The target was a putative N-acetylmannosamine-6-phosphate 2-epimerase from Aliivibrio fischeri.

Target sequence: MGSNIDKTLNALSQGFVSSCQPVDDGPMDKPEIVAAMAMASVEGGAIGLRIEGIDNLKAVRPHVSVPIIGIIKRDLDDSEVRITPYIEDVIALKEAGADIIAIDATHRPRPVPVEELVKKIQSLGCLVMADSSTYEEGMFCHGLGVEIIGTTLSGYTTPVTPKEPDFPFIQQLANQGCFVMAEGRFNSPQLAREAIEAGASCVTVGSAITRIEHICGWFKSEVELGKKNMVKDIA

Starting minibinder, 84 residues: MALSEEEFIQEVAELAYEKYGDNAKIDEKEVKELIEEVLEEHGVELEDYNIDPYPDNPYYSRFHRIAFAIKQAYLKLVKERREQ

The site consisted mostly of target loops, with Gln21, Arg50 and Arg211 around one part, an acid-rich stretch from Asp75 to Glu80, and a helix carrying His214 and Trp218. The binder met it with a loop beginning at Tyr54 and parts of its second and third helices. All structures and binding effects described here were predicted by computation, and none was measured.

## Variant 1: P58D+Y59E+R65H

In the starting binder, Pro58 lay against target Gln21 and Arg211, Tyr59 hydrogen-bonded to target Gln21 and Arg50, and Arg65 paired with target Glu80. The triple variant was predicted to be a far better binder and became the working design.

Asp58 formed a salt bridge with target Arg211 and hydrogen bonds to Ser207, Glu59 bridged target Arg50 and Lys73, and His65 hydrogen-bonded to target Glu80. The two carboxylates probably suited this basic patch, although the variant did not separate the three contributions.

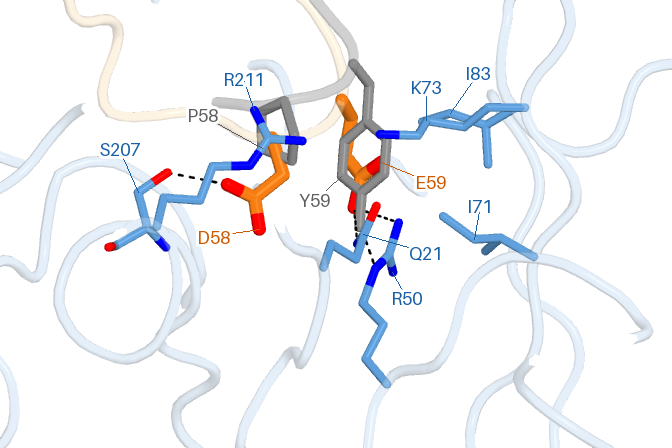
Y59E and P58D near target Gln21, Arg50, Lys73, Ser207 and Arg211, with old side chains gray, new ones orange and target residues blue. In every panel, a dashed line is a polar contact in that particular model; the text goes by what most predictions agree on, which may be fewer bonds.

## Variant 2: R62N

Binder Arg62, in the third helix, rested on target Pro159. The R62N variant was expected to bind slightly more tightly than the working design, and the substitution was kept.

Asn62 touched the same proline. A shorter, neutral side chain apparently sufficed, but the contacts did not explain the small gain.

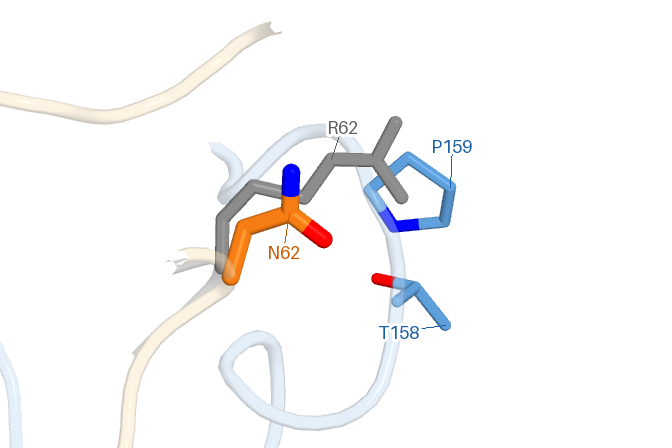
R62N beside target Thr158 and Pro159.

## Variant 3: Y54L

Tyr54 of the binder loop lay on target His214 and Gly217, and its backbone hydrogen-bonded to target Trp218. With Y54L, the computed affinity was neither appreciably raised nor lowered, so tyrosine stayed.

Leu54 preserved those contacts and also leaned on target Trp218. The aromatic ring seemed dispensable, since an aliphatic side chain covered the same part of the helix.

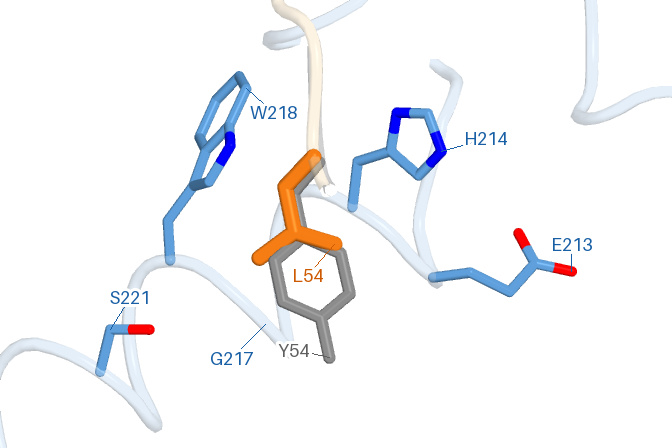
Y54L against target His214, Gly217 and Trp218.

## Variant 4: K29T+S61W+H64Y

Binder Lys29, in the second helix, grazed target Asp25, and loop residue Ser61 grazed target Tyr156. His64, in the binder's third helix, lay against target Arg82. The variant showed weaker predicted binding than the working design and was dropped.

Thr29 and Tyr64 kept their predecessors' contacts, while Trp61 found no lasting partner. Binder Asp56 lost its hydrogen bond to target Tyr156. The bulky tryptophan may have disturbed the loop, but no single substitution could be blamed.

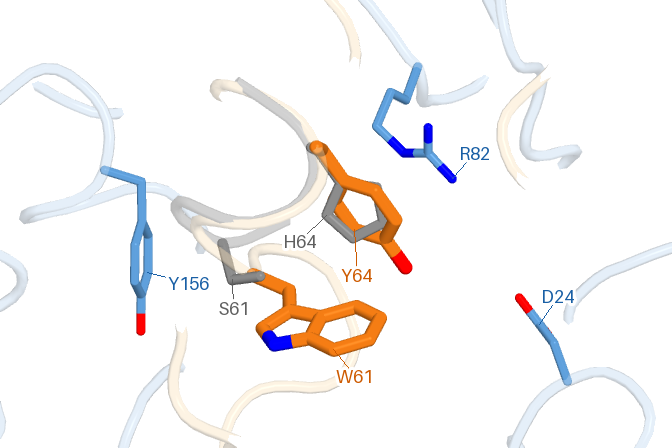
H64Y and S61W with target Asp24, Arg82 and Tyr156.

## Variant 5: E28P+L39A+D58P

In the binder's second helix, Glu28 paired with target Arg82 near target Asp24 and Asp75, and Leu39 had no stable target contact. Binder Asp58 held target Ser207 and Arg211. The variant was modelled as a far worse binder than the working design and was set aside.

Pro28 rested on target Asp75, and Ala39 stayed out of contact. Pro58 lost both the hydrogen bond to target Ser207 and the salt bridge to Arg211. That loss was a plausible cause, though the other substitutions could have contributed.

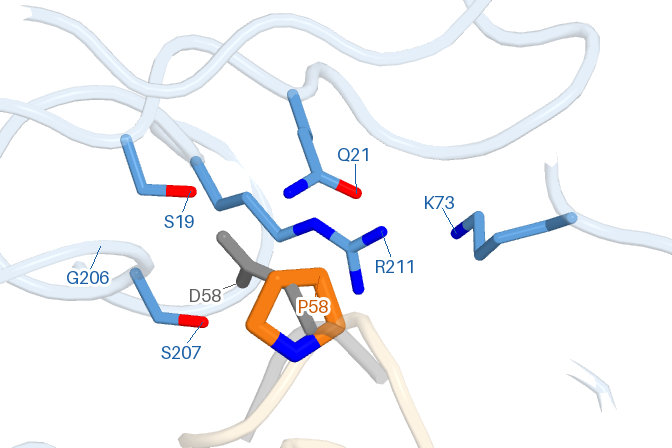
D58P among target Gln21, Lys73, Ser207 and Arg211.

## Variant 6: D56W+E59W+F68K

Binder Asp56 hydrogen-bonded to target Tyr156 and Asn187, and binder Glu59 bridged target Arg50 and Lys73. Phe68, in the binder's third helix, covered target Asp78 to Glu80. The variant was expected to bind far more weakly than the working design and was not kept.

No reliable binding arrangement emerged, so new contacts could not be assigned. Exchanging two loop carboxylates for large rings may have caused crowding and removed polar anchors, but this could not be separated from F68K.

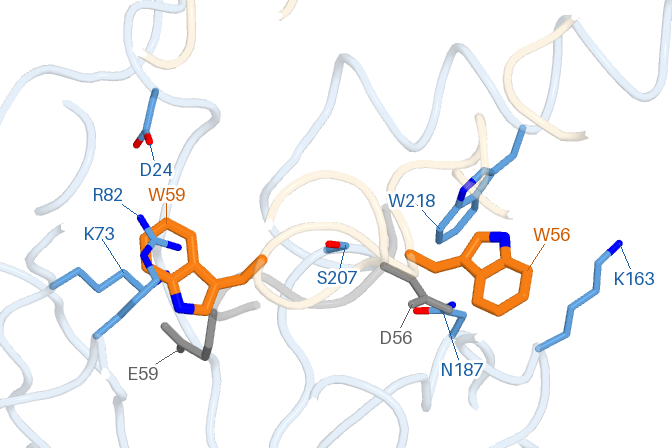
E59W and D56W with target Lys73, Arg82, Asn187, Ser207 and Trp218.

## Variant 7: Y54Q

Glutamine replaced binder Tyr54, which lay on target His214 and Gly217. Predicted affinity was essentially unchanged, and the working design kept tyrosine.

Gln54 touched the same residues and retained the backbone hydrogen bond to target Trp218. With aromatic, aliphatic and polar side chains faring alike, this position probably depended little on side-chain chemistry.

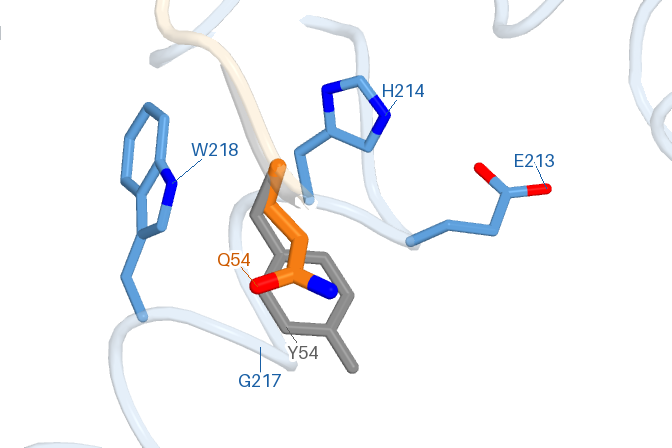
Y54Q beside target Glu213, His214, Gly217 and Trp218.

## Variant 8: Y60I

Tyr60 of the binder loop hydrogen-bonded to target Glu80 and Arg108 and pressed against Arg82 and Thr157. The Y60I variant showed weaker computed binding than the working design and was discarded.

Ile60 instead touched target Leu153 and Tyr156. Its hydrocarbon side chain could make neither hydrogen bond, and the new nonpolar contacts apparently did not compensate.

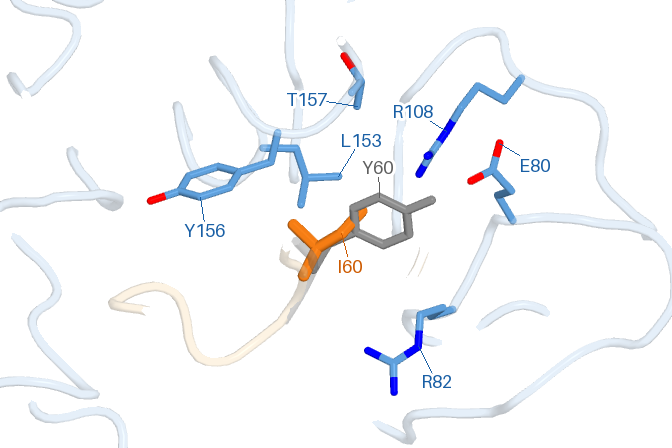
Y60I among target Glu80, Arg108, Leu153 and Tyr156.

## Variant 9: Y60E

Glutamate replaced the same binder tyrosine, the partner of target Glu80 and Arg108. The variant was predicted to be about as good a binder as the working design, which remained unchanged.

Glu60 formed a salt bridge with target Arg108, though it also approached the negatively charged Asp104. Tyrosine and glutamate both engaged that arginine and isoleucine did not, suggesting that a polar link mattered more than the ring.

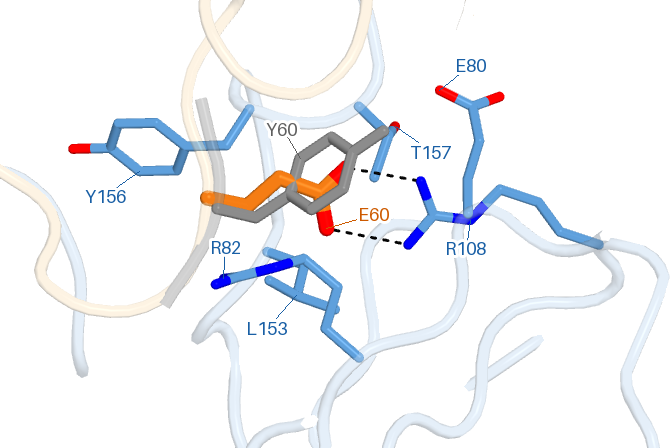
Y60E among target Glu80, Arg82, Arg108 and Thr157.

## Variant 10: E59V

Binder Glu59 made salt bridges with target Arg50 and Lys73 and a hydrogen bond to Gln21. With E59V, modelled affinity was lowered relative to the working design, so glutamate stayed.

Val59 kept the backbone hydrogen bond to target Arg82 and the contact with Ile83, but lost the polar side-chain interactions. The carboxylate thus appeared worthwhile despite the nearby negative charge of target Glu183.

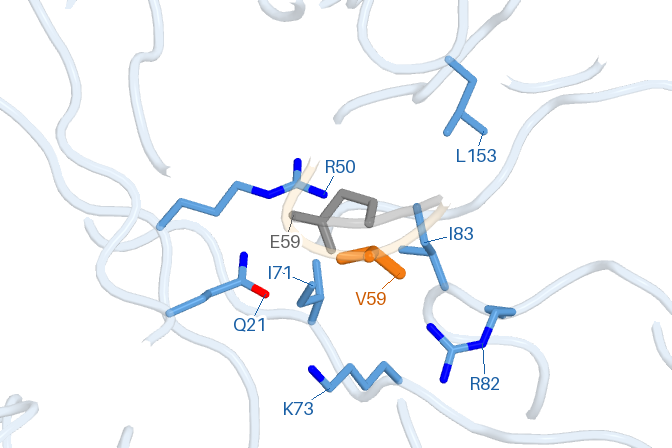
E59V near target Gln21, Arg50, Lys73 and Ile83.

## Variant 11: P55N+D58H+H64E

Binder Pro55 sat against target His214, binder Asp58 engaged target Ser207 and Arg211, and binder His64 touched target Arg82. The variant showed far weaker predicted binding than the working design and was abandoned.

Its placement on the target was too uncertain for contacts to be read. As in variant 5, removal of Asp58 accompanied a large loss, which hinted at a role for that carboxylate without isolating it.

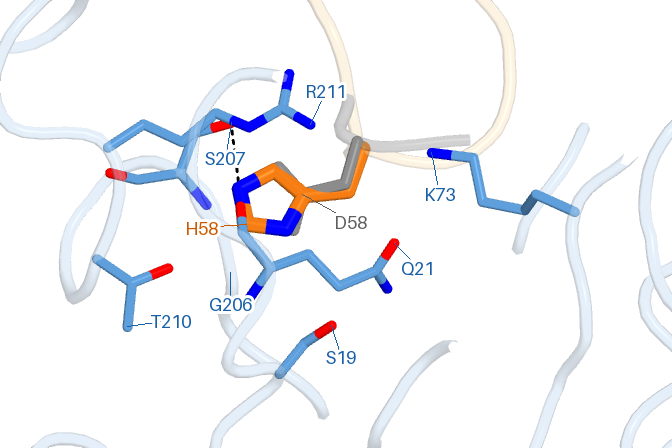
D58H with target Gln21, Lys73, Ser207 and Arg211.

## Variant 12: K71F

Lys71, in the binder's third helix, formed a salt bridge with target Asp77. The K71F variant was expected to bind far more weakly than the working design and was rejected.

Phe71 still touched the aspartate but could not pair with its charge. A nonpolar ring was probably a poor neighbour for this acidic loop.

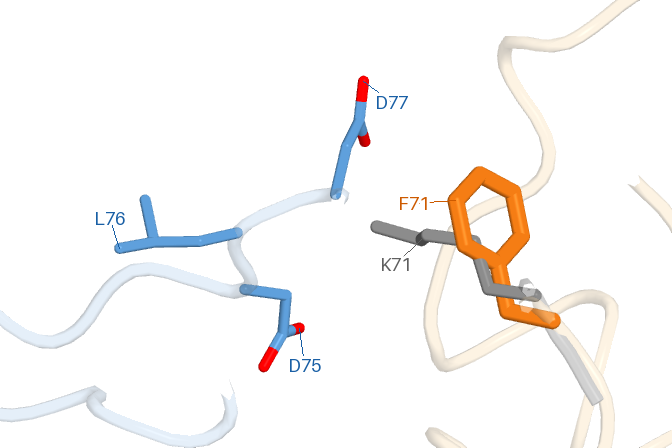
K71F beside target Asp75, Leu76 and Asp77.

## Variant 13: K71H

Histidine next took the place of binder Lys71 opposite target Asp77. The variant was computed to be a far worse binder than the working design, and lysine was retained.

His71 hydrogen-bonded to the aspartate, while binder Glu28 lost its salt bridge to target Arg82. Histidine is shorter than lysine and mostly neutral, so both replacements pointed to a need for positive charge with enough reach.

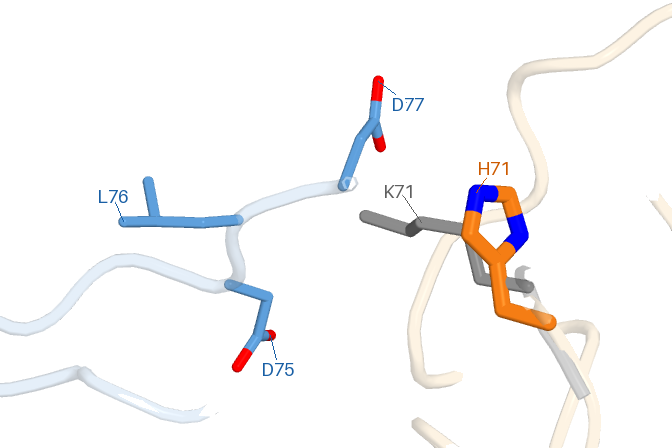
K71H beside target Asp75, Leu76 and Asp77.

## Variant 14: S61Y

Ser61 of the binder loop made only glancing contact with target Tyr156. With S61Y, predicted affinity was greatly lowered, and the working design kept serine.

Tyr61 gained hydrogen bonds to target Asp24 and Arg82. However, binder Asp56 lost its backbone bond to target Ser207, and binder Tyr60 lost its bond to target Glu80. A large ring here probably displaced the loop, which would also fit the tryptophan-containing variant 4.

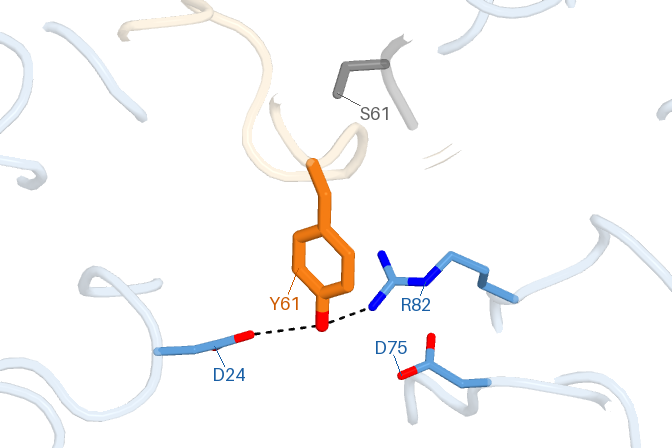
S61Y near target Asp24, Asp75 and Arg82, with the old binder laid onto the new pose.

## Variant 15: E28P

Binder Glu28 paired with target Arg82 and made a backbone hydrogen bond to target Asp75, but its charge lay near both that aspartate and target Asp24. E28P alone showed slightly stronger predicted binding and entered the working design.

Pro28 rested on target Asp75, and binder Lys29 gained a salt bridge with target Asp25. Relief of repulsion and the new pairing may have outweighed the lost bonds. The drop in variant 5 therefore probably came from its other substitutions.

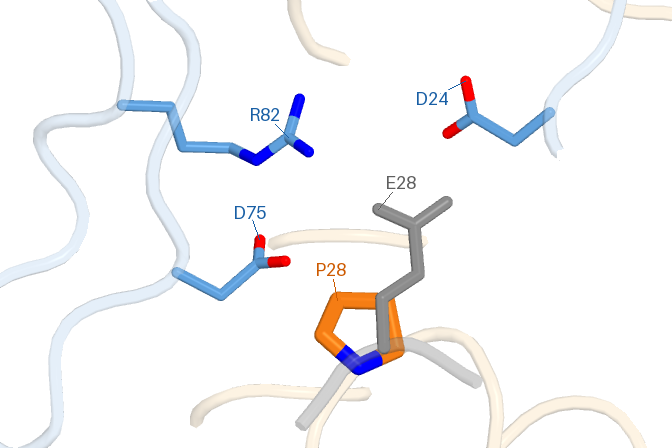
E28P near target Asp24, Asp75 and Arg82.

## Variant 16: P28H

Histidine replaced the new binder Pro28, which lay against target Asp75. The variant was expected to bind about as tightly as the working design, so proline stayed.

His28 hydrogen-bonded to target Asp24 and Asp75, while binder Lys29 lost its bridge to target Asp25. These changes may have cancelled. Proline and histidine both lack glutamate's negative charge, which seemed more relevant than shape.

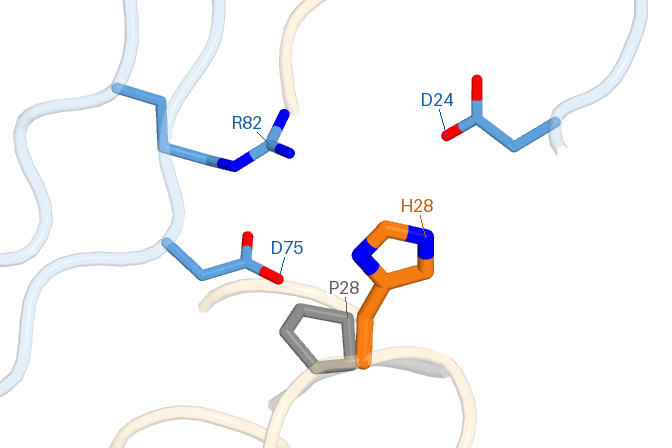
P28H near target Asp24, Asp75 and Arg82.

## Final design and target preferences

The best design was variant 15, carrying E28P+P58D+Y59E+R62N+R65H. It was predicted to bind far better than the start, with a confidently modelled interface.

Final sequence: MALSEEEFIQEVAELAYEKYGDNAKIDPKEVKELIEEVLEEHGVELEDYNIDPYPDNDEYSNFHHIAFAIKQAYLKLVKERREQ

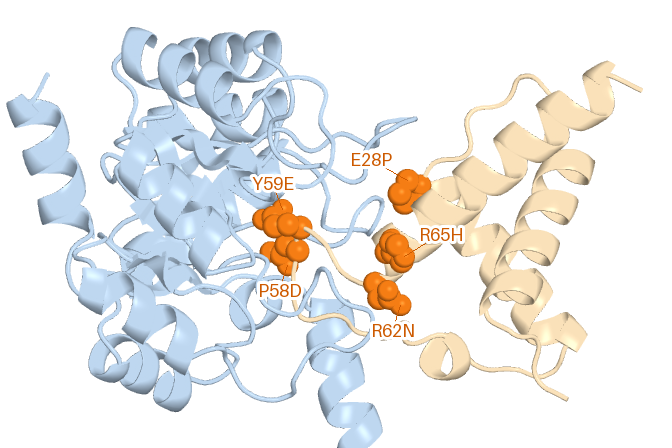
The final complex, with the target pale blue, the binder pale orange and side chains that differ from the start as orange spheres.

The predictions favored an acidic binder loop: Asp58 facing target Ser207 and Arg211, Glu59 facing target Arg50 and Lys73, and Asp56 bonding to target Tyr156 and Asn187. Of these, only Glu59 was tested alone. They also favored a polar partner for target Arg108 at binder position 60, either tyrosine or glutamate, and a small serine at 61.

Along the target's acidic stretch, the predictions favored lysine at binder position 71 and, slightly, an uncharged residue at 28. Binder Phe68 covered this stretch but was never changed alone, while position 54 accepted varied side chains. The changes to avoid, by these predictions, were aliphatic residues at 59 or 60, a large ring at 61, loss of positive charge at 71 and, less certainly, loss of the carboxylates at 56 and 58.